# Tuning a minibinder against an arsenical resistance operon repressor

A lone histidine stands out among the leucines of this binding site, a polar ring on a largely greasy stretch of helices. It belongs to the arsenical resistance operon repressor from Pseudomonadota, the target of the 87-residue minibinder followed here.

Target sequence: MTQSNTKPTPKPSPDHAMSVMKDCIPIFTVLADENRHLILKLLLDNGKMNVNQLTDNLHLSRPAVSHHLKIMLSANAVSVEQIGKERFYGLAMKDEIERLGELVELMRVYCPSGQGG

Starting binder: DHPALRGLARVYAGVVAAMEGDEAMRRELFRRFEGRTTIEQFDILIERLEQAIREAEGTDPDRAERLRRHLGMAKSGRLLVEIAEAQ

A model of the two together, with the target as the first chain:
Amino acid sequence: MTQSNTKPTPKPSPDHAMSVMKDCIPIFTVLADENRHLILKLLLDNGKMNVNQLTDNLHLSRPAVSHHLKIMLSANAVSVEQIGKERFYGLAMKDEIERLGELVELMRVYCPSGQGG
Amino acid sequence: DHPALRGLARVYAGVVAAMEGDEAMRRELFRRFEGRTTIEQFDILIERLEQAIREAEGTDPDRAERLRRHLGMAKSGRLLVEIAEAQ
Repeated sequence: MTQSNTKPTPKPSPDHAMSVMKDCIPIFTVLADENRHLILKLLLDNGKMNVNQLTDNLHLSRPAVSHHLKIMLSANAVSVEQIGKERFYGLAMKDEIERLGELVELMRVYCPSGQGG
Repeated sequence: DHPALRGLARVYAGVVAAMEGDEAMRRELFRRFEGRTTIEQFDILIERLEQAIREAEGTDPDRAERLRRHLGMAKSGRLLVEIAEAQ
């Protein structure tokens, strides 16, 4: 029975990288739906929009658009503000993008091919 | 090209290659990514996945289905980079 002090000291482990990836899952889940893609693209191109404006640009009922917005709000993909009597939604992904940047840096350590983007 | 997301396409390509056990695909993609923007890298990845799906559809339907999921995730990553660059 030999051994084994031959184990290397850990770099950030694949399990840690997967944990960081799991923290990114909510935003990936938002992005996995074609209608939520369209909502994000509309907000990107037009700025803040209320539910009626979004519904006018989609082949969905107003309740379906509201449902998607609730999902996106809870995942912090959008924010909402009251302007007058209307609620306007806008992109709100700065923290999620920063978290994803952390994932990218971790994976760069694990996959160093010498070419950065 | 958003600095925090530089390299995101390489991450996606690496994960796909690992999940599919396809080191040759990883090497091909990383070579093709050289000198390209992150958006261009995603377009290369998406094209390569579409090709792989066409190759698998007649012979390996389980792989084709997995590749379609990878393609969806790659398209999602591309949109995210687009949003980040606009912010």

Each variant was built on the current lead, meaning the best design at that point, and compared with it. All structures and changes in binding were computed, and none was checked by measurement.

## L5E

With L5E applied, contact with the target was predicted to weaken. L5 sat in a loop near the binder's N-terminus, resting against the target's I97 and L100. The glutamate variant could not be placed reliably, but a likely explanation is that two hydrocarbon side chains offered a charged group nothing in return for losing its water.

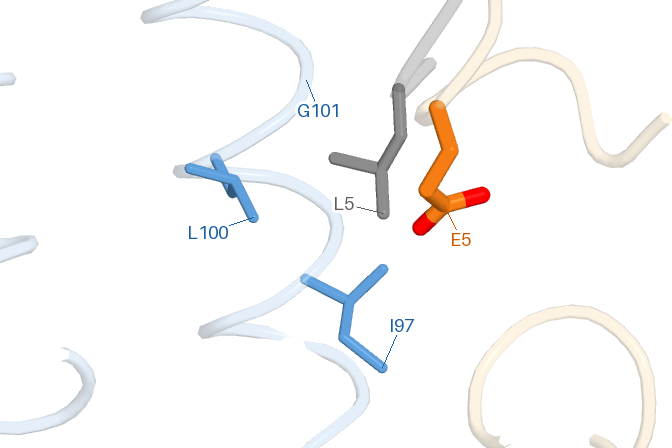
L5E beside target I97, L100 and G101, with the old side chain in gray, the new one in orange and target residues in blue. Throughout, dashed lines are the polar contacts of just the one model drawn; the text follows the consensus of the predictions, so the two can differ.

## L5W

Computationally, the binder carrying L5W bound less favorably than the current lead, still the starting design. Tryptophan kept the position hydrophobic, yet no trustworthy pose emerged. Its broad, rigid rings may have been too much for the spot where leucine met target I97 and L100.

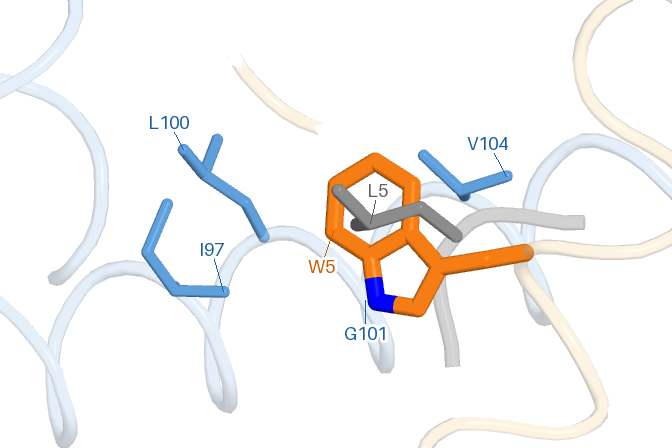
L5W with target I97, L100, G101 and V104.

## E82W

Introducing E82W lowered the binder's predicted affinity. E82, on the binder's fourth helix, had formed a salt bridge with target K41 and leaned on L44. Tryptophan could not supply that charge pairing, a plausible cost, although its own placement was too uncertain to interpret. The starting design stayed ahead.

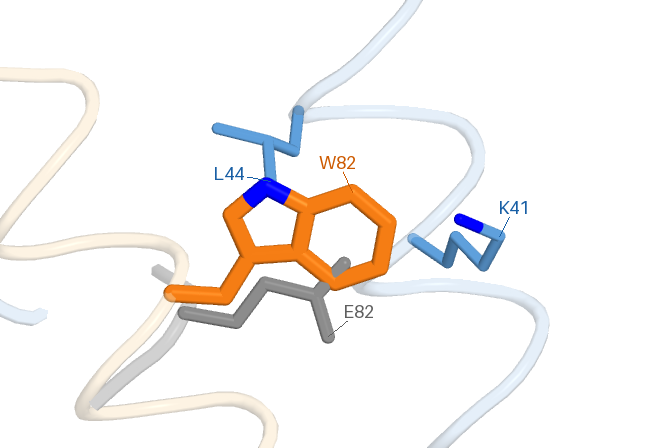
E82W near target K41 and L44.

## S76G

When S76G was modeled, the complex was greatly stabilized. S76, also on the fourth helix, had pressed against target L31 and made hydrogen bonds to its backbone and to H37, the site's histidine. Glycine gave up those bonds and only grazed both residues.

The gains appeared nearby: binder M73 now met target L31 and A32, and binder L80 reached target I97. Removing the side chain may have let the helix settle into hydrophobic packing worth more than the hydrogen bonds. This variant became the current lead.

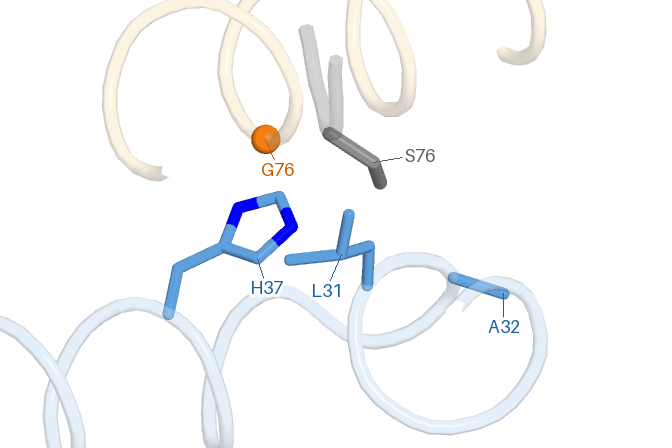
S76G facing target L31, A32 and H37.

## R26E+L80E

With R26E+L80E applied, binding was expected to weaken sharply. R26, on the binder's second helix, had only brushed target S113 and G114, whereas L80, on the fourth, had nestled among target L31, M93 and I97. The variant had no dependable pose. A charge in that oily cluster was the likelier culprit, but neither edit was tested alone, and both were dropped.

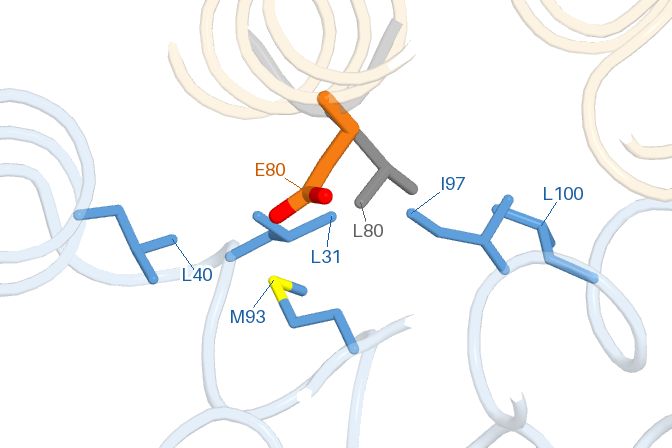
L80E, laid onto the earlier design's pose, among target L31, L40, M93, I97 and L100.

## M73I

The binder carrying M73I compared unfavorably with the current lead in computed binding. From the fourth helix, methionine had spanned target L31 and A32, while isoleucine held only A32. A shorter side chain that branches near the backbone probably lacked the reach, and M73 stayed.

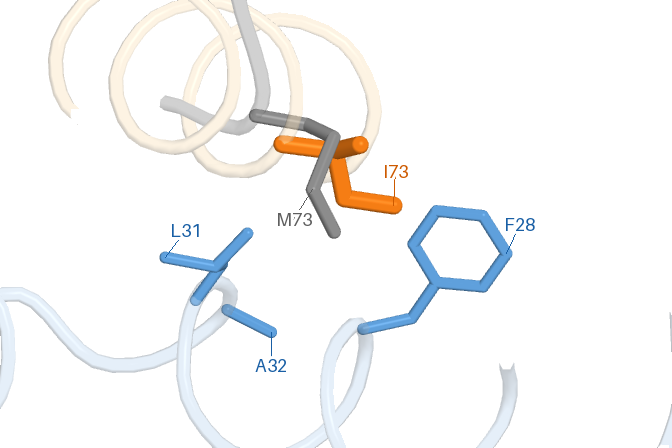
M73I alongside target F28, L31 and A32.

## R10S+V11M

Introducing R10S+V11M into the binder's first helix raised its predicted affinity. R10 had lain against target Q115, and serine found no lasting partner. V11 had contacted target V104 and M107, and methionine kept both while adding L103. A backbone hydrogen bond also appeared between binder R6 and target R108.

A longer, flexible side chain seemed well suited to this hydrophobic patch, though this variant alone could not separate the two edits. Both were carried into the current lead.

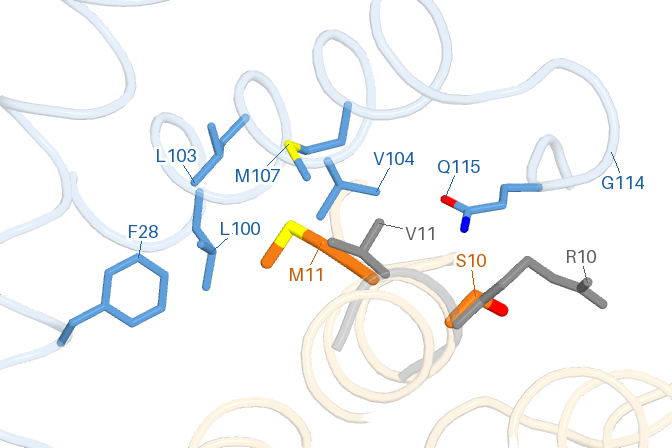
R10S+V11M with target F28, L100, L103, V104, M107, G114 and Q115.

## L8I+I83N

When L8I+I83N was modeled, the complex was strongly destabilized. On the binder's first helix, L8 had touched target L100 and V104, and isoleucine retained only V104. On the fourth, I83 had been surrounded by target L40, L44, L91 and M93, and asparagine retained only M93. Binder L80 also lost target M93, although binder E82 picked up target L44.

One edit changed a side chain's branching and the other put a polar amide in a greasy pocket. Either or both could have done the damage, and neither was kept.

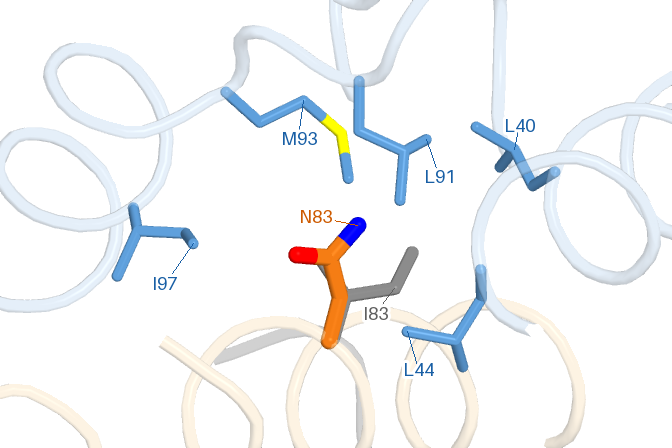
I83N among target L40, L44, L91, M93 and I97.

## L5D

With L5D applied, the binder's hold on the target was predicted to loosen. Aspartate made no stable contact where leucine had met target I97 and L100, and the hydrogen bond from binder R6 to target R108 disappeared. Together with glutamate and tryptophan, this suggested that the loop position needed a hydrophobic side chain of moderate size. L5 remained.

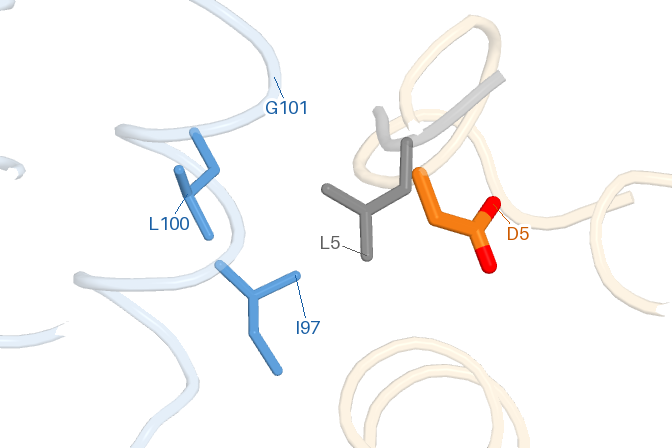
L5D beside target I97, L100 and G101.

## S10R

Computationally, the binder carrying S10R bound about as well as the current lead, which kept its serine. The restored arginine just skimmed target Q115, where serine had lacked a steady partner. Binder R6 lost its hydrogen bond to target R108 at no evident cost.

Because M11 was still present, this reversal separated the earlier pair and pointed to V11M as the source of its gain.

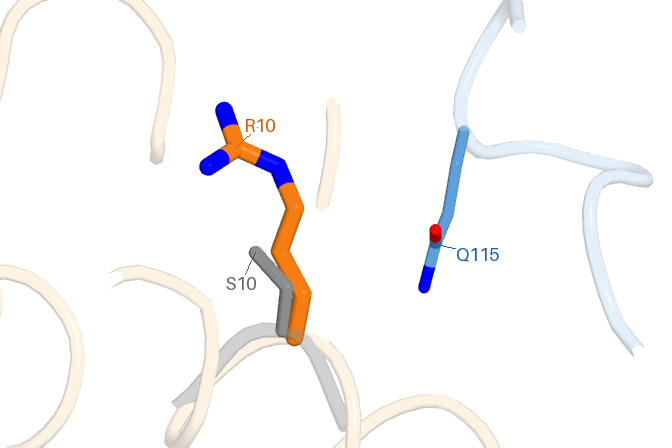
S10R near target Q115.

## M11V+M19S

Introducing M11V+M19S reduced the binder's expected affinity. M11 had covered target L103, V104 and M107, but valine now reached only M107. Position 19, further along the first helix, had no regular contact with the target as either methionine or serine. The loss fitted the case for a long side chain at 11, though an effect of M19S on the binder's fold could not be excluded. Both methionines stayed.

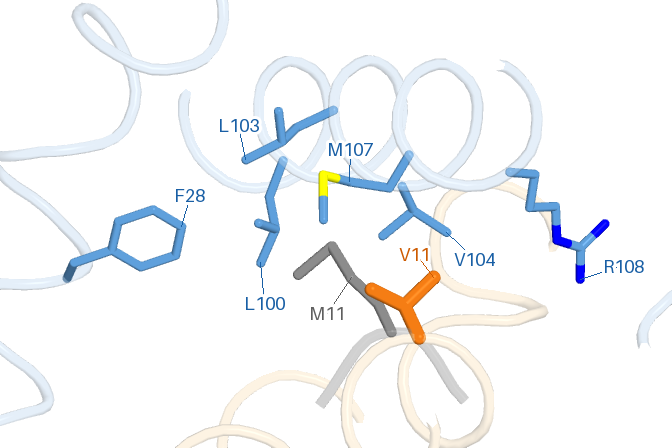
M11V with target F28, L100, L103, V104, M107 and R108.

## G7V

Modeling G7V gave a less stable complex. G7, in the loop leading into the binder's first helix, had made only glancing contact with target V104 and R108. Valine settled against R108, while binder H2 gained target I97 and binder A4 gained target G101 and V104.

In exchange, the binder's L5, L8 and R6 lost their links to the target's I97, V104 and R108, respectively. The extra bulk apparently shifted the segment, trading useful leucine packing for poorer contacts. Glycine was retained.

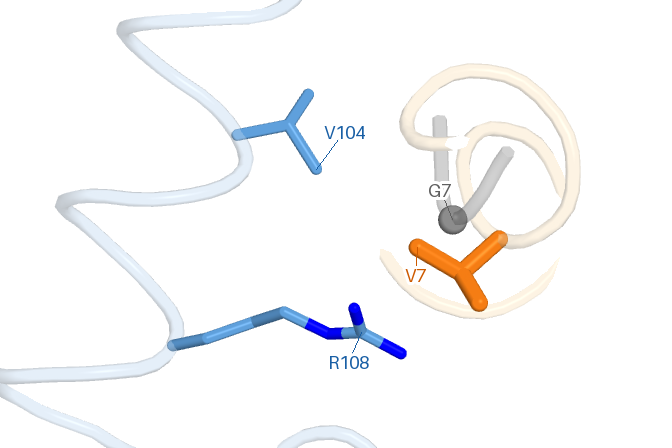
G7V facing target V104 and R108.

## G72T

With G72T applied, contact with the target was predicted to strengthen. G72, on the binder's fourth helix, had scarcely reached target L31 and H37. Threonine lay against target A32 and D33 and formed a hydrogen bond with E34. Its methyl and hydroxyl groups seemed to suit this edge of the site, where greasy residues give way to acidic ones. The edit joined the current lead.

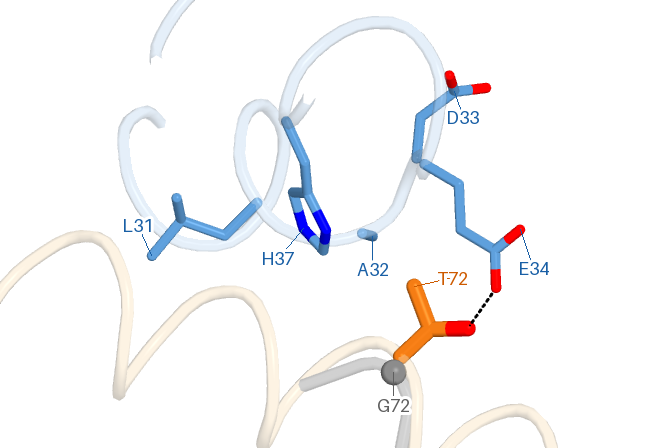
G72T with target L31, A32, D33, E34 and H37.

## Q41Y

In the calculations, the binder carrying Q41Y bound less well than the current lead and was set aside. Q41, on the binder's third helix, had no persistent contact with the target, and tyrosine merely brushed target Q115. The contacts did not explain the decline.

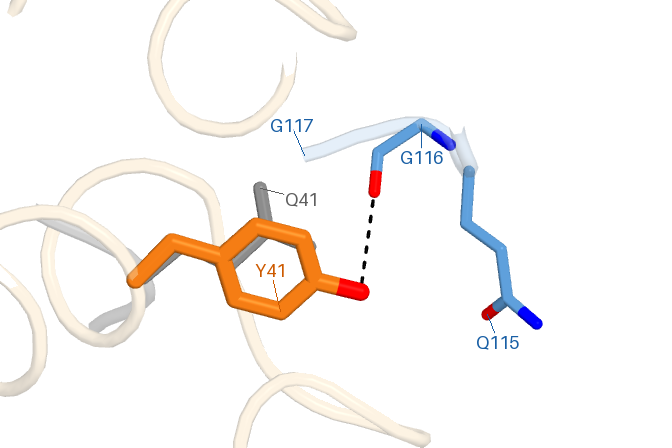
Q41Y near target Q115, G116 and G117.

## T72Y

Introducing T72Y cut the binder's predicted affinity by a wide margin. Tyrosine leaned on target E34 but lost threonine's hydrogen bond to it, along with the packing against A32 and D33. Binder L80 also lost target I97. The position seemed to have room for a small side chain, while a large ring may have levered the helix out of place. T72 stayed.

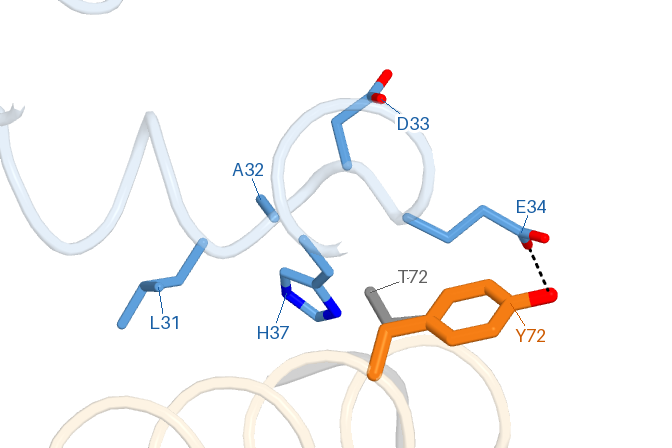
T72Y with target L31, A32, D33, E34 and H37.

## Y12F

When Y12F was modeled, the stability of the complex was essentially unaffected. Either ring, projecting from the binder's first helix, rested against target F28, which suggested that the tyrosine hydroxyl contributed little. The current lead kept Y12.

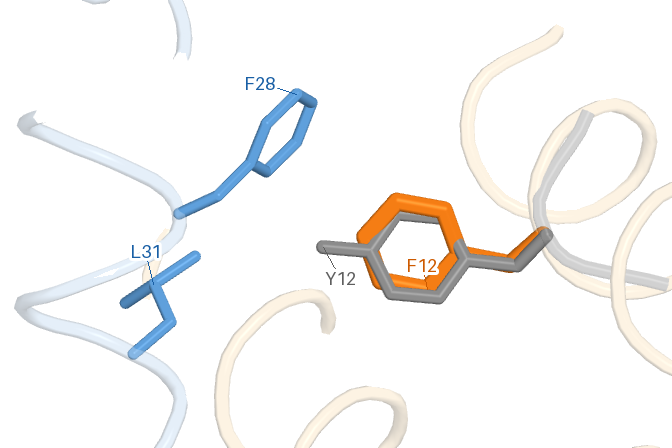
Y12F beside target F28 and L31.

## R6V

With R6V applied, binding was expected to stay much the same. Valine preserved this binder loop residue's backbone hydrogen bond to target R108, consistent with an interaction that did not need the binder's arginine side chain. The edit was not carried forward.

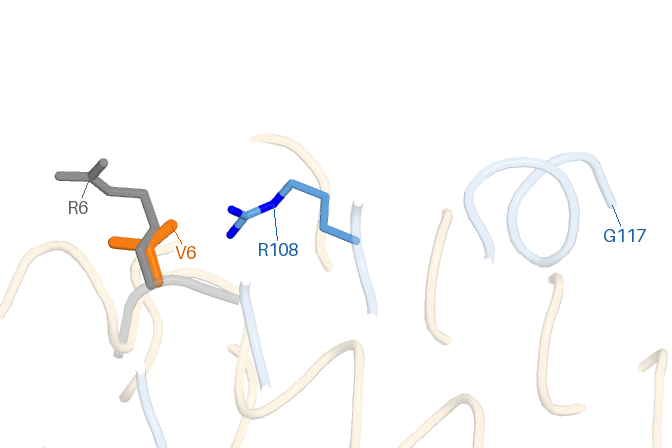
R6V near target R108 and G117.

## M19Q

Computationally, the binder carrying M19Q bound comparably to the current lead. Neither methionine nor glutamine engaged the target consistently from this first-helix position, so the added polarity probably had little to disturb. M19 was retained.

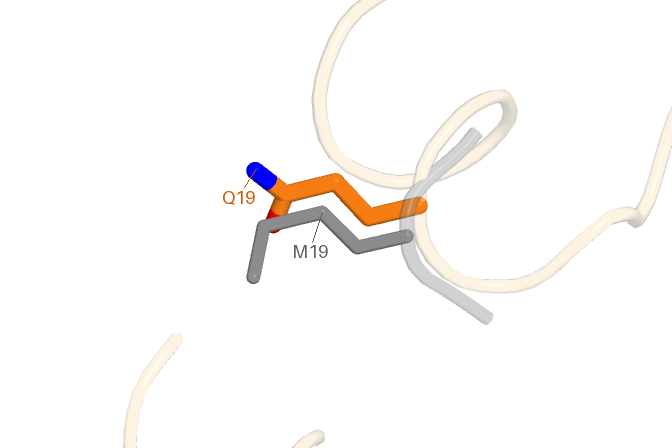
M19Q, with no target residue close enough to be drawn.

## The final design

The best design carried S76G+R10S+V11M+G72T. It was predicted to bind far better than the start, with a confidently modeled interface.

Final binder: DHPALRGLASMYAGVVAAMEGDEAMRRELFRRFEGRTTIEQFDILIERLEQAIREAEGTDPDRAERLRRHLTMAKGGRLLVEIAEAQ

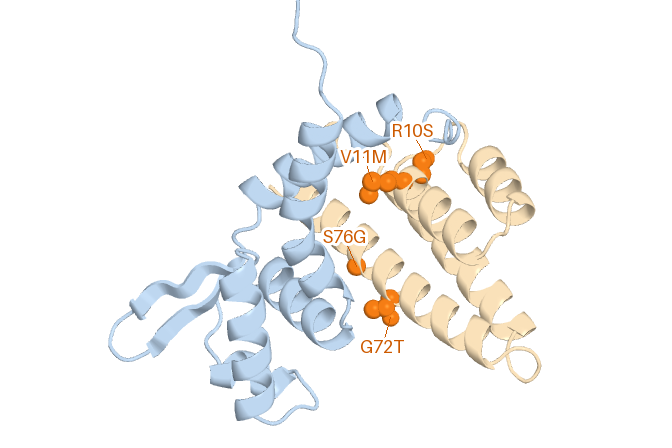
The whole final complex, with the target in pale blue, the binder in pale orange and side chains that differ from the start as orange spheres.

## What this target wants from a binder

The predictions favored two hydrophobic strips on the binder. In the first, L5 and L8 covered target I97, L100 and V104, the long M11 reached target L103, V104 and M107, and either tyrosine or phenylalanine at 12 met target F28. In the second, along the fourth helix, M73 spanned target F28, L31 and A32, while L79, L80, I83 and A84 covered the surface around target L40, L44, M93 and I97.

Polar groups were favored where they had a partner at the edge: binder T72 with target E34, and binder E82 with target K41. Glycine was preferred at binder positions 7 and 76, apparently leaving room for neighbors to pack. Positions 6, 10 and 19 tolerated the single edits tried, even though S10 bonded to the backbone of target G116 in the final model.

The predictions argued against acidic residues at binder position 5, large rings at 5, 41, 72 and 82, and shorter, branched side chains at 11 and 73. Charge or polarity at 80 and 83 also looked costly, though that evidence came only from paired edits.